The target is the DNA/RNA-binding protein Alba from Nanoarchaeum equitans.

Target sequence: MPEVFIGKKPLTNYVMAVVMQFMQGANEVVIKARGRNISRAVDVAERVRKRFLAGQVDVGDIKIDSEEVVDPATGQKRTVSTIEIKLVKK

Starting minibinder sequence: GRRRRMNELFAAAEAARDPREIMRRALRYARFFRANPEVELQEDQAFRIFVRAHEAAREAGLREDLERVLSELS

The predicted pose of the binder on its target:
Amino acid sequence: MPEVFIGKKPLTNYVMAVVMQFMQGANEVVIKARGRNISRAVDVAERVRKRFLAGQVDVGDIKIDSEEVVDPATGQKRTVSTIEIKLVKK
Amino acid sequence: GRRRRMNELFAAAEAARDPREIMRRALRYARFFRANPEVELQEDQAFRIFVRAHEAAREAGLREDLERVLSELS
């Protein structure tokens, strides 16, 4: 199952990556993000659903979670929120 | 400038008629953005180029080439 992890690139890159996965025949694509990129993941999902693949895909399962990360510079632990947004072909 | 180069790459991709050339120019367009991370994809240009690349891949059996184009977007 294709996965697209949201990082620092412009939002459009992730939007097109998701669109192209569906055009290659995927029935589901999972958009994954952590921390500040969570809102960007929602933006990607909504732009795919409402603009580029309107009427063709919908939001399926959404999973939220959290994980501890260790800051490599300080060794300090912190909790980071995570999301997985599944888009499904209608 | 880089915007001019982007528009030239788009125009070249739009002019191609041969499926293999369509794919080659789509790859060139994708690689431009990978090499120039400060330049944002133009959504309408990208959508048109990559839809054409998908159609070319289906028509001429260029699935591996299309996967390479998608890899450059990610």
């Amino acid at each position: 199952m294709p996965e697209v992890f949201i990082g620092k690139k412009p939002l459009t890159n992730y939007v097109m990556a998701v669109v192209m996965q569906f055009m290659q025949g995927a029935n589901e694509v999972v958009i994954k993000a952590r921390g500040r990129n969570i809102s960007r993941a929602v933006d990607v999902a909504e732009r795919v659903r409402k603009r580029f693949l309107a009427g063709q895909v919908d939001v399926g399962d959404i999973k939220i979670d959290s994980e501890e990360v260790v800051d490599p510079a300080t060794g300090q632990k912190r909790t980071v929120s995570t999301i997985e947004i599944k888009l499904v072909k209608k | 400038g880089r915007r001019r180069r982007m528009n030239e790459l788009f125009a070249a991709a739009e002019a191609a008629r041969d499926p293999r050339e369509i794919m080659r120019r789509a790859l060139r367009y994708a690689r431009f953005f990978r090499a120039n991370p400060e330049v944002e994809l133009q959504e309408d240009q990208a959508f048109r180029i990559f839809v054409r690349a998908h159609e070319a891949a289906r028509e001429a059996g260029l699935r591996e080439d299309l996967e390479r184009v998608l890899s450059e977007l990610s």

All structures and outcomes here come from computation, not from experiment.

## Phe50 to Leu

The binder's Phe50, in helix 3, rests on Alba's Met20. What is the predicted verdict on Phe50 to Leu?

Neutral, so the starting design remains the parent, the best design so far. The mutant's placement is too uncertain to explain the tie.

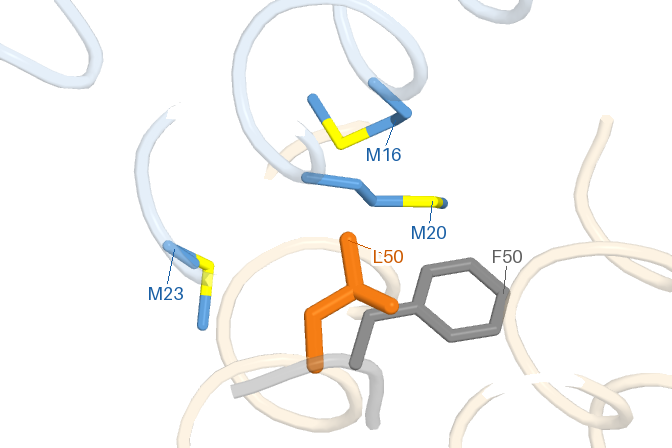
Phe50 to Leu near Alba's Met16, Met20 and Met23, with the old side chain gray, the new one orange and target residues blue. Throughout, dashed lines are the polar contacts of just the one model drawn; the text follows the consensus of the predictions, so the two can differ.

## Phe47 to Ala, Glu67 to Leu

The binder's Phe47 (helix 3) lies against Alba's Val19 and Phe52, while Glu67 (helix 4) grazes Alba's Gln24. With Phe47 to Ala and Glu67 to Leu, would predicted binding get stronger?

Yes, much stronger, making this the parent. The binder shifts, setting Ala47 against Alba's Arg51 and Phe52, and Leu67 against Alba's Met23 and Gln24. Leucine plausibly suits the greasy methionine, though this design cannot separate the two mutations.

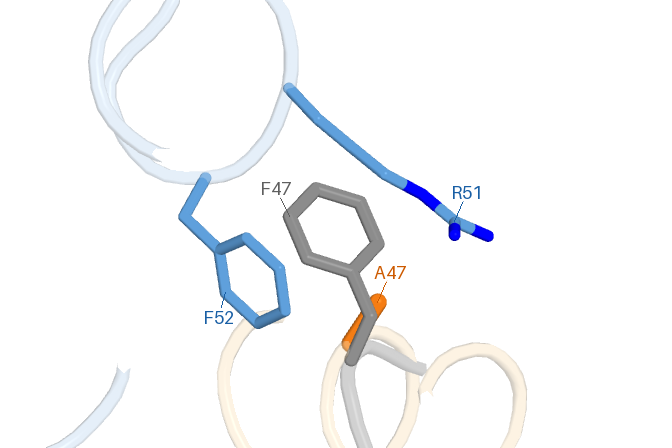
Phe47 to Ala near Alba's Arg51 and Phe52, with the old binder overlaid on the new pose.

## Ala47 to Phe

The binder's Ala47 touches Alba's Arg51 and Phe52. True or false: Ala47 to Phe changes predicted binding very little?

False; it deteriorates sharply, and no reliable pose emerges. Alanine therefore matters in this parent, perhaps by allowing the shifted fit.

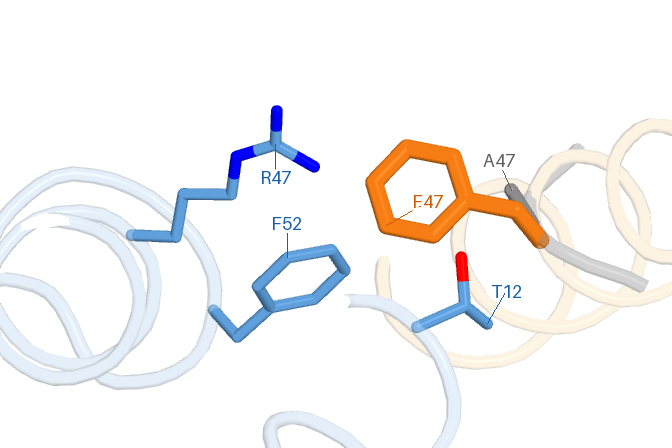
Ala47 to Phe near Alba's Thr12, Arg47 and Phe52, old binder overlaid.

## Glu43 to Gly, Leu70 to Val

The binder's Glu43 (helix 3) forms salt bridges with Alba's Arg47 and Arg51, and Leu70 (helix 4) nestles among Alba's Val19, Met20 and Met23. Should Glu43 to Gly with Leu70 to Val raise or lower predicted binding?

Lower it, most likely by a lot. The pose is uncertain, but lost charge pairing, a helix loosened by glycine or valine's shorter reach could each contribute.

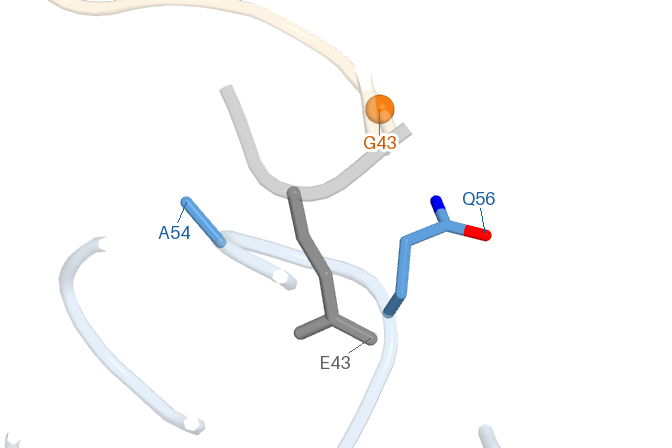
Glu43 to Gly near Alba's Ala54 and Gln56, old binder overlaid.

## Ala46 to Phe

Ala46, in the binder's helix 3, meets Alba's Phe52. What is the expected outcome of Ala46 to Phe?

Probably unchanged binding, so the parent stays. The ring reaches Alba's Met16 as well as Phe52, but the binder's Leu73 loses Met16, suggesting that gains and losses cancel.

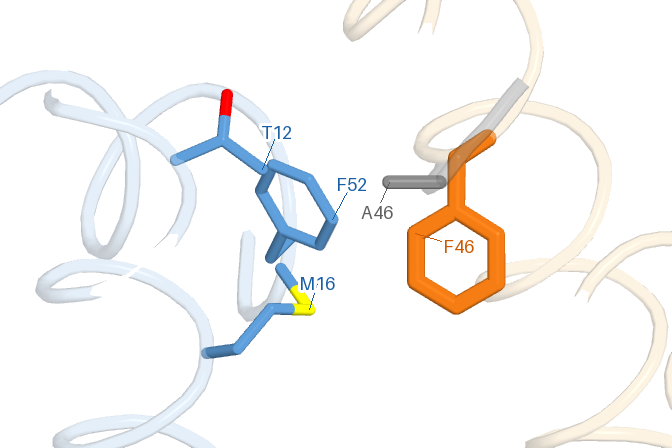
Ala46 to Phe near Alba's Thr12, Met16 and Phe52.

## Glu40 to Ala, Ser71 to Asp

The binder's loop residue Glu40 leans on Alba's Pro10, and Ser71 (helix 4) skims Alba's Met20. What is the computed verdict on Glu40 to Ala with Ser71 to Asp?

Strongly detrimental, with no dependable pose. Trimming the loop contact could be costly, as could placing a charge beside methionine.

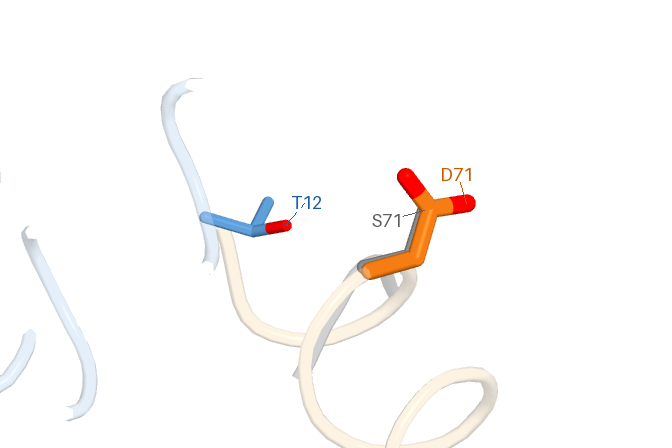
Ser71 to Asp near Alba's Thr12, old binder overlaid.

## Leu70 to Trp

The binder's Leu70 sits against Alba's Val19, Met20 and Met23. Would Leu70 to Trp strengthen modelled binding?

No, it would weaken greatly instead. The binder cannot be placed with confidence, and tryptophan may simply be too bulky here.

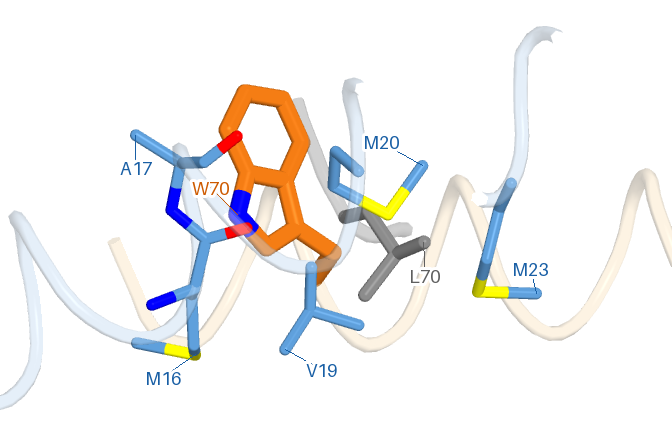
Leu70 to Trp near Alba's Val19, Met20 and Met23.

## Leu41 to His

Leu41, in the binder's loop, touches Alba's Thr12. True or false: Leu41 to His leaves predicted binding about the same?

False; it falls steeply. Without a trustworthy pose, one guess is that the more polar ring replaces leucine's packing poorly.

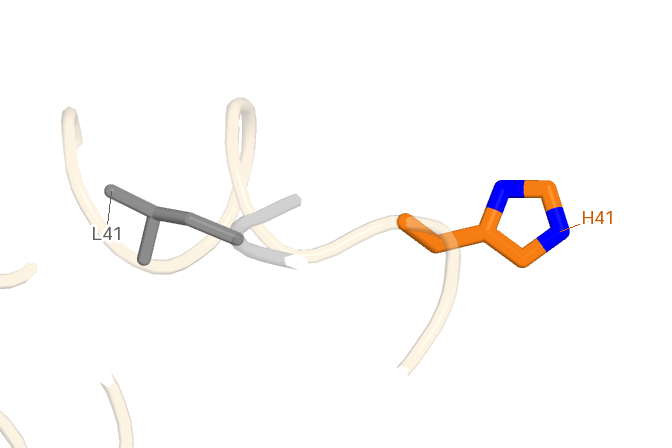
Leu41 to His, old binder overlaid, with no target residue near enough to draw.

## Ala47 to Phe, Glu64 to Gly

The binder's Ala47 contacts Alba's Arg51 and Phe52, whereas Glu64, in the binder's helix 4, has no consistent partner. Would Ala47 to Phe with Glu64 to Gly be expected to raise or lower binding?

Lower it, most likely severely, and the pose is unresolved. Phe47 alone does similar damage in this parent, so glycine need not be responsible.

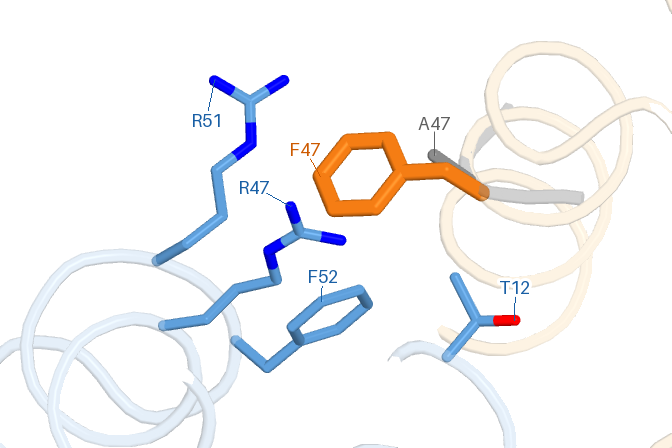
Ala47 to Phe near Alba's Thr12, Arg47, Arg51 and Phe52, old binder overlaid.

## Leu66 to Ile

Leu66, in the binder's helix 4, presses on Alba's Met23. What outcome is expected from Leu66 to Ile?

Probably slightly improved binding, enough to make this the parent. Ile66 has no lasting target contact, while the binder's Val51 gains Alba's Phe52 and some other packing disappears. These contacts don't clearly explain the gain.

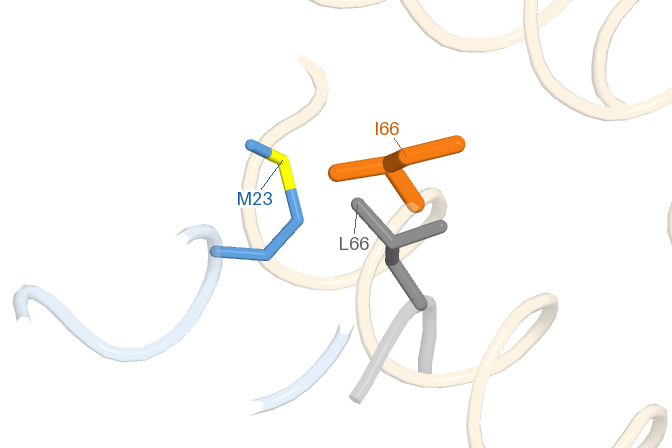
Leu66 to Ile near Alba's Met23.

## Asp44 to Ala, Ala47 to Thr

In the binder's helix 3, Asp44 pairs with Alba's Arg51, and Ala47 touches Alba's Phe52. What is the predicted verdict on Asp44 to Ala with Ala47 to Thr?

Highly detrimental, leaving the pose in doubt. The cause might be the missing salt bridge, threonine's poor fit in a helix, or both.

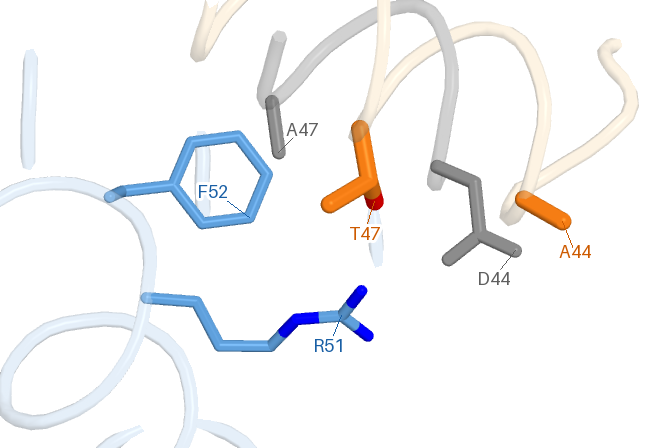
Asp44 to Ala and Ala47 to Thr near Alba's Arg51 and Phe52.

## Phe50 to Trp

The binder's Phe50 now lies among Alba's Val19, Met23, Phe52 and Leu53. If the binder carried Phe50 to Trp, would predicted binding get stronger?

No, it would weaken. Tryptophan keeps those partners and adds a hydrogen bond to the backbone of Alba's Phe52, so the contacts offer no obvious reason.

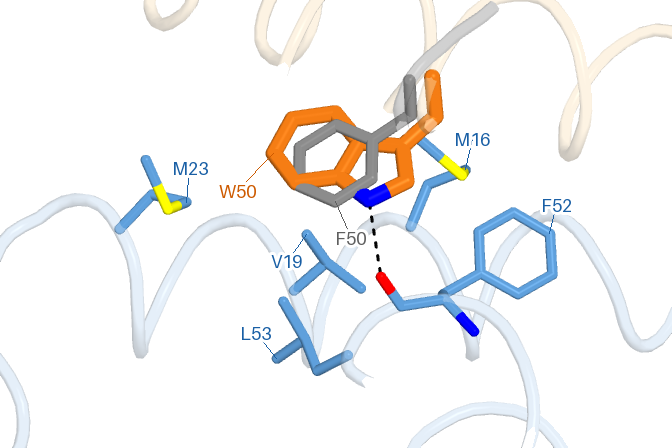
Phe50 to Trp near Alba's Val19, Met23, Phe52 and Leu53.

## Val51 to Gln, Arg63 to Gln

The binder's Val51 (helix 3) touches Alba's Phe52, and Arg63 (helix 4) hydrogen-bonds to the backbone of Alba's Met23. True or false: Val51 to Gln with Arg63 to Gln hardly affects computed binding?

False; it deteriorates. The binder shifts, its Gln51 only brushes Alba's Ala54 and Gln56, and its Gln63 finds no stable partner. Losing either original contact could be responsible.

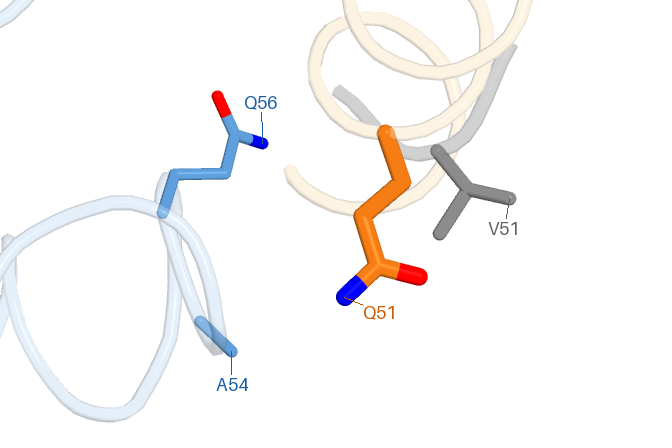
Val51 to Gln near Alba's Ala54 and Gln56, old binder overlaid.

## Ala47 to Phe in the Ile66 parent

Here the binder's Ala47 rests on Alba's Phe52. Would Ala47 to Phe be expected to raise or lower binding?

Raise it, most likely by a wide margin, and this becomes the parent. Phe47 meets Alba's Arg51 and Phe52, the binder's loop regains Alba's Pro10 and Thr12, and the binder's Arg63 adds a hydrogen bond to the backbone of Alba's Gln24.

Only Ile66 distinguishes this from the earlier design with Ala47 to Phe alone. The ring's value apparently depends on the surrounding sequence, perhaps through how the helices settle.

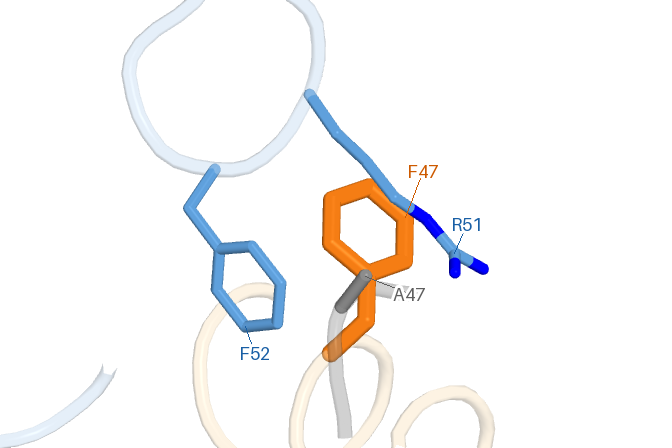
Ala47 to Phe near Alba's Arg51 and Phe52.

## Asp44 to Trp, His54 to Tyr

The binder's Asp44 forms a salt bridge with Alba's Arg51, and His54 (helix 3) lies on Alba's Met23. What is expected of Asp44 to Trp with His54 to Tyr?

Probably greatly diminished binding, with no convincing pose. Losing the acid is again a suspect, but so is added bulk at either site.

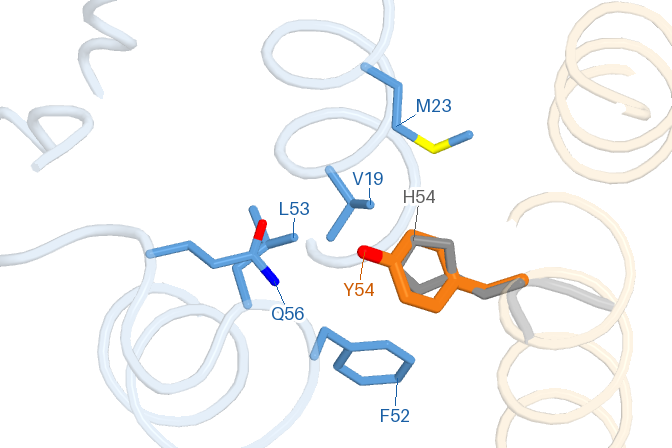
His54 to Tyr near Alba's Met23, Phe52 and Gln56, old binder overlaid.

## His54 to Lys, Ile66 to Leu

The binder's His54 contacts Alba's Met23, which the binder's Ile66 scarcely reaches. What is the modelled verdict on His54 to Lys with Ile66 to Leu?

Beneficial, and both are kept. Lys54 retains Alba's Met23 and hydrogen-bonds to Alba's Gln56, while the binder's Leu66 stays marginal. Lysine's long carbon chain and polar tip may suit those neighbors, though neither mutation is tested alone in this parent.

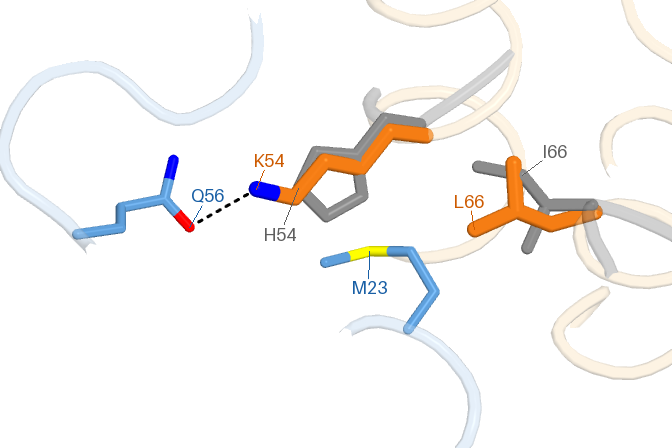
His54 to Lys and Ile66 to Leu near Alba's Met23 and Gln56.

## What Alba wants from a binder

That last design is the best overall: GRRRRMNELFAAAEAARDPREIMRRALRYARFFRANPEVELQEDQAFRIFVRAKEAAREAGLREDLLRVLSELS

It is predicted to bind far better than the start, yet differs only by His54 to Lys and Glu67 to Leu. The same sequence with His54, from the first Ala47 to Phe design, fares much worse, so Lys54 matters in this setting.

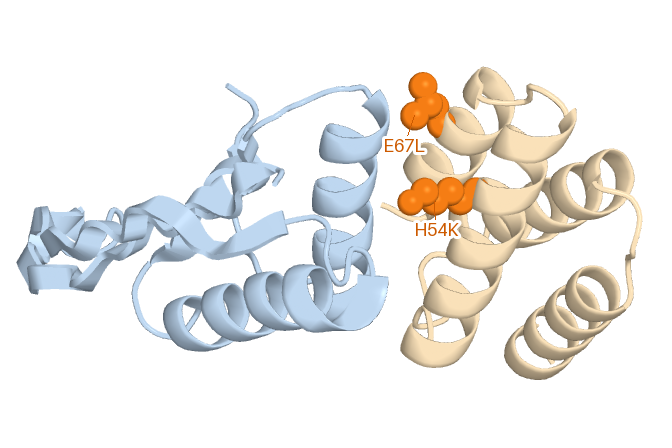
The final complex, with Alba pale blue, the binder pale orange and side chains that differ from the start as orange spheres.

The predictions favor a hydrophobic center, with the binder's Phe50, Leu67 and Leu70 covering Alba's Val19, Met20, Met23, Phe52 and Leu53. Binder position 47 meets Alba's Phe52 with either alanine or phenylalanine, and the preference depends on the rest of the sequence.

Around that center, they favor acids at binder positions 43 and 44 facing Alba's Arg47 and Arg51, although each is only ever removed alongside another mutation. The binder's Leu41 supplies loop packing, and its long Lys54 and Arg63 reach hydrogen-bond partners on the target.

They argue against tryptophan at binder positions 50 and 70 and histidine at 41. They also warn against treating extra contacts as proof of improvement, or assuming that a mutation behaves alike in every parent.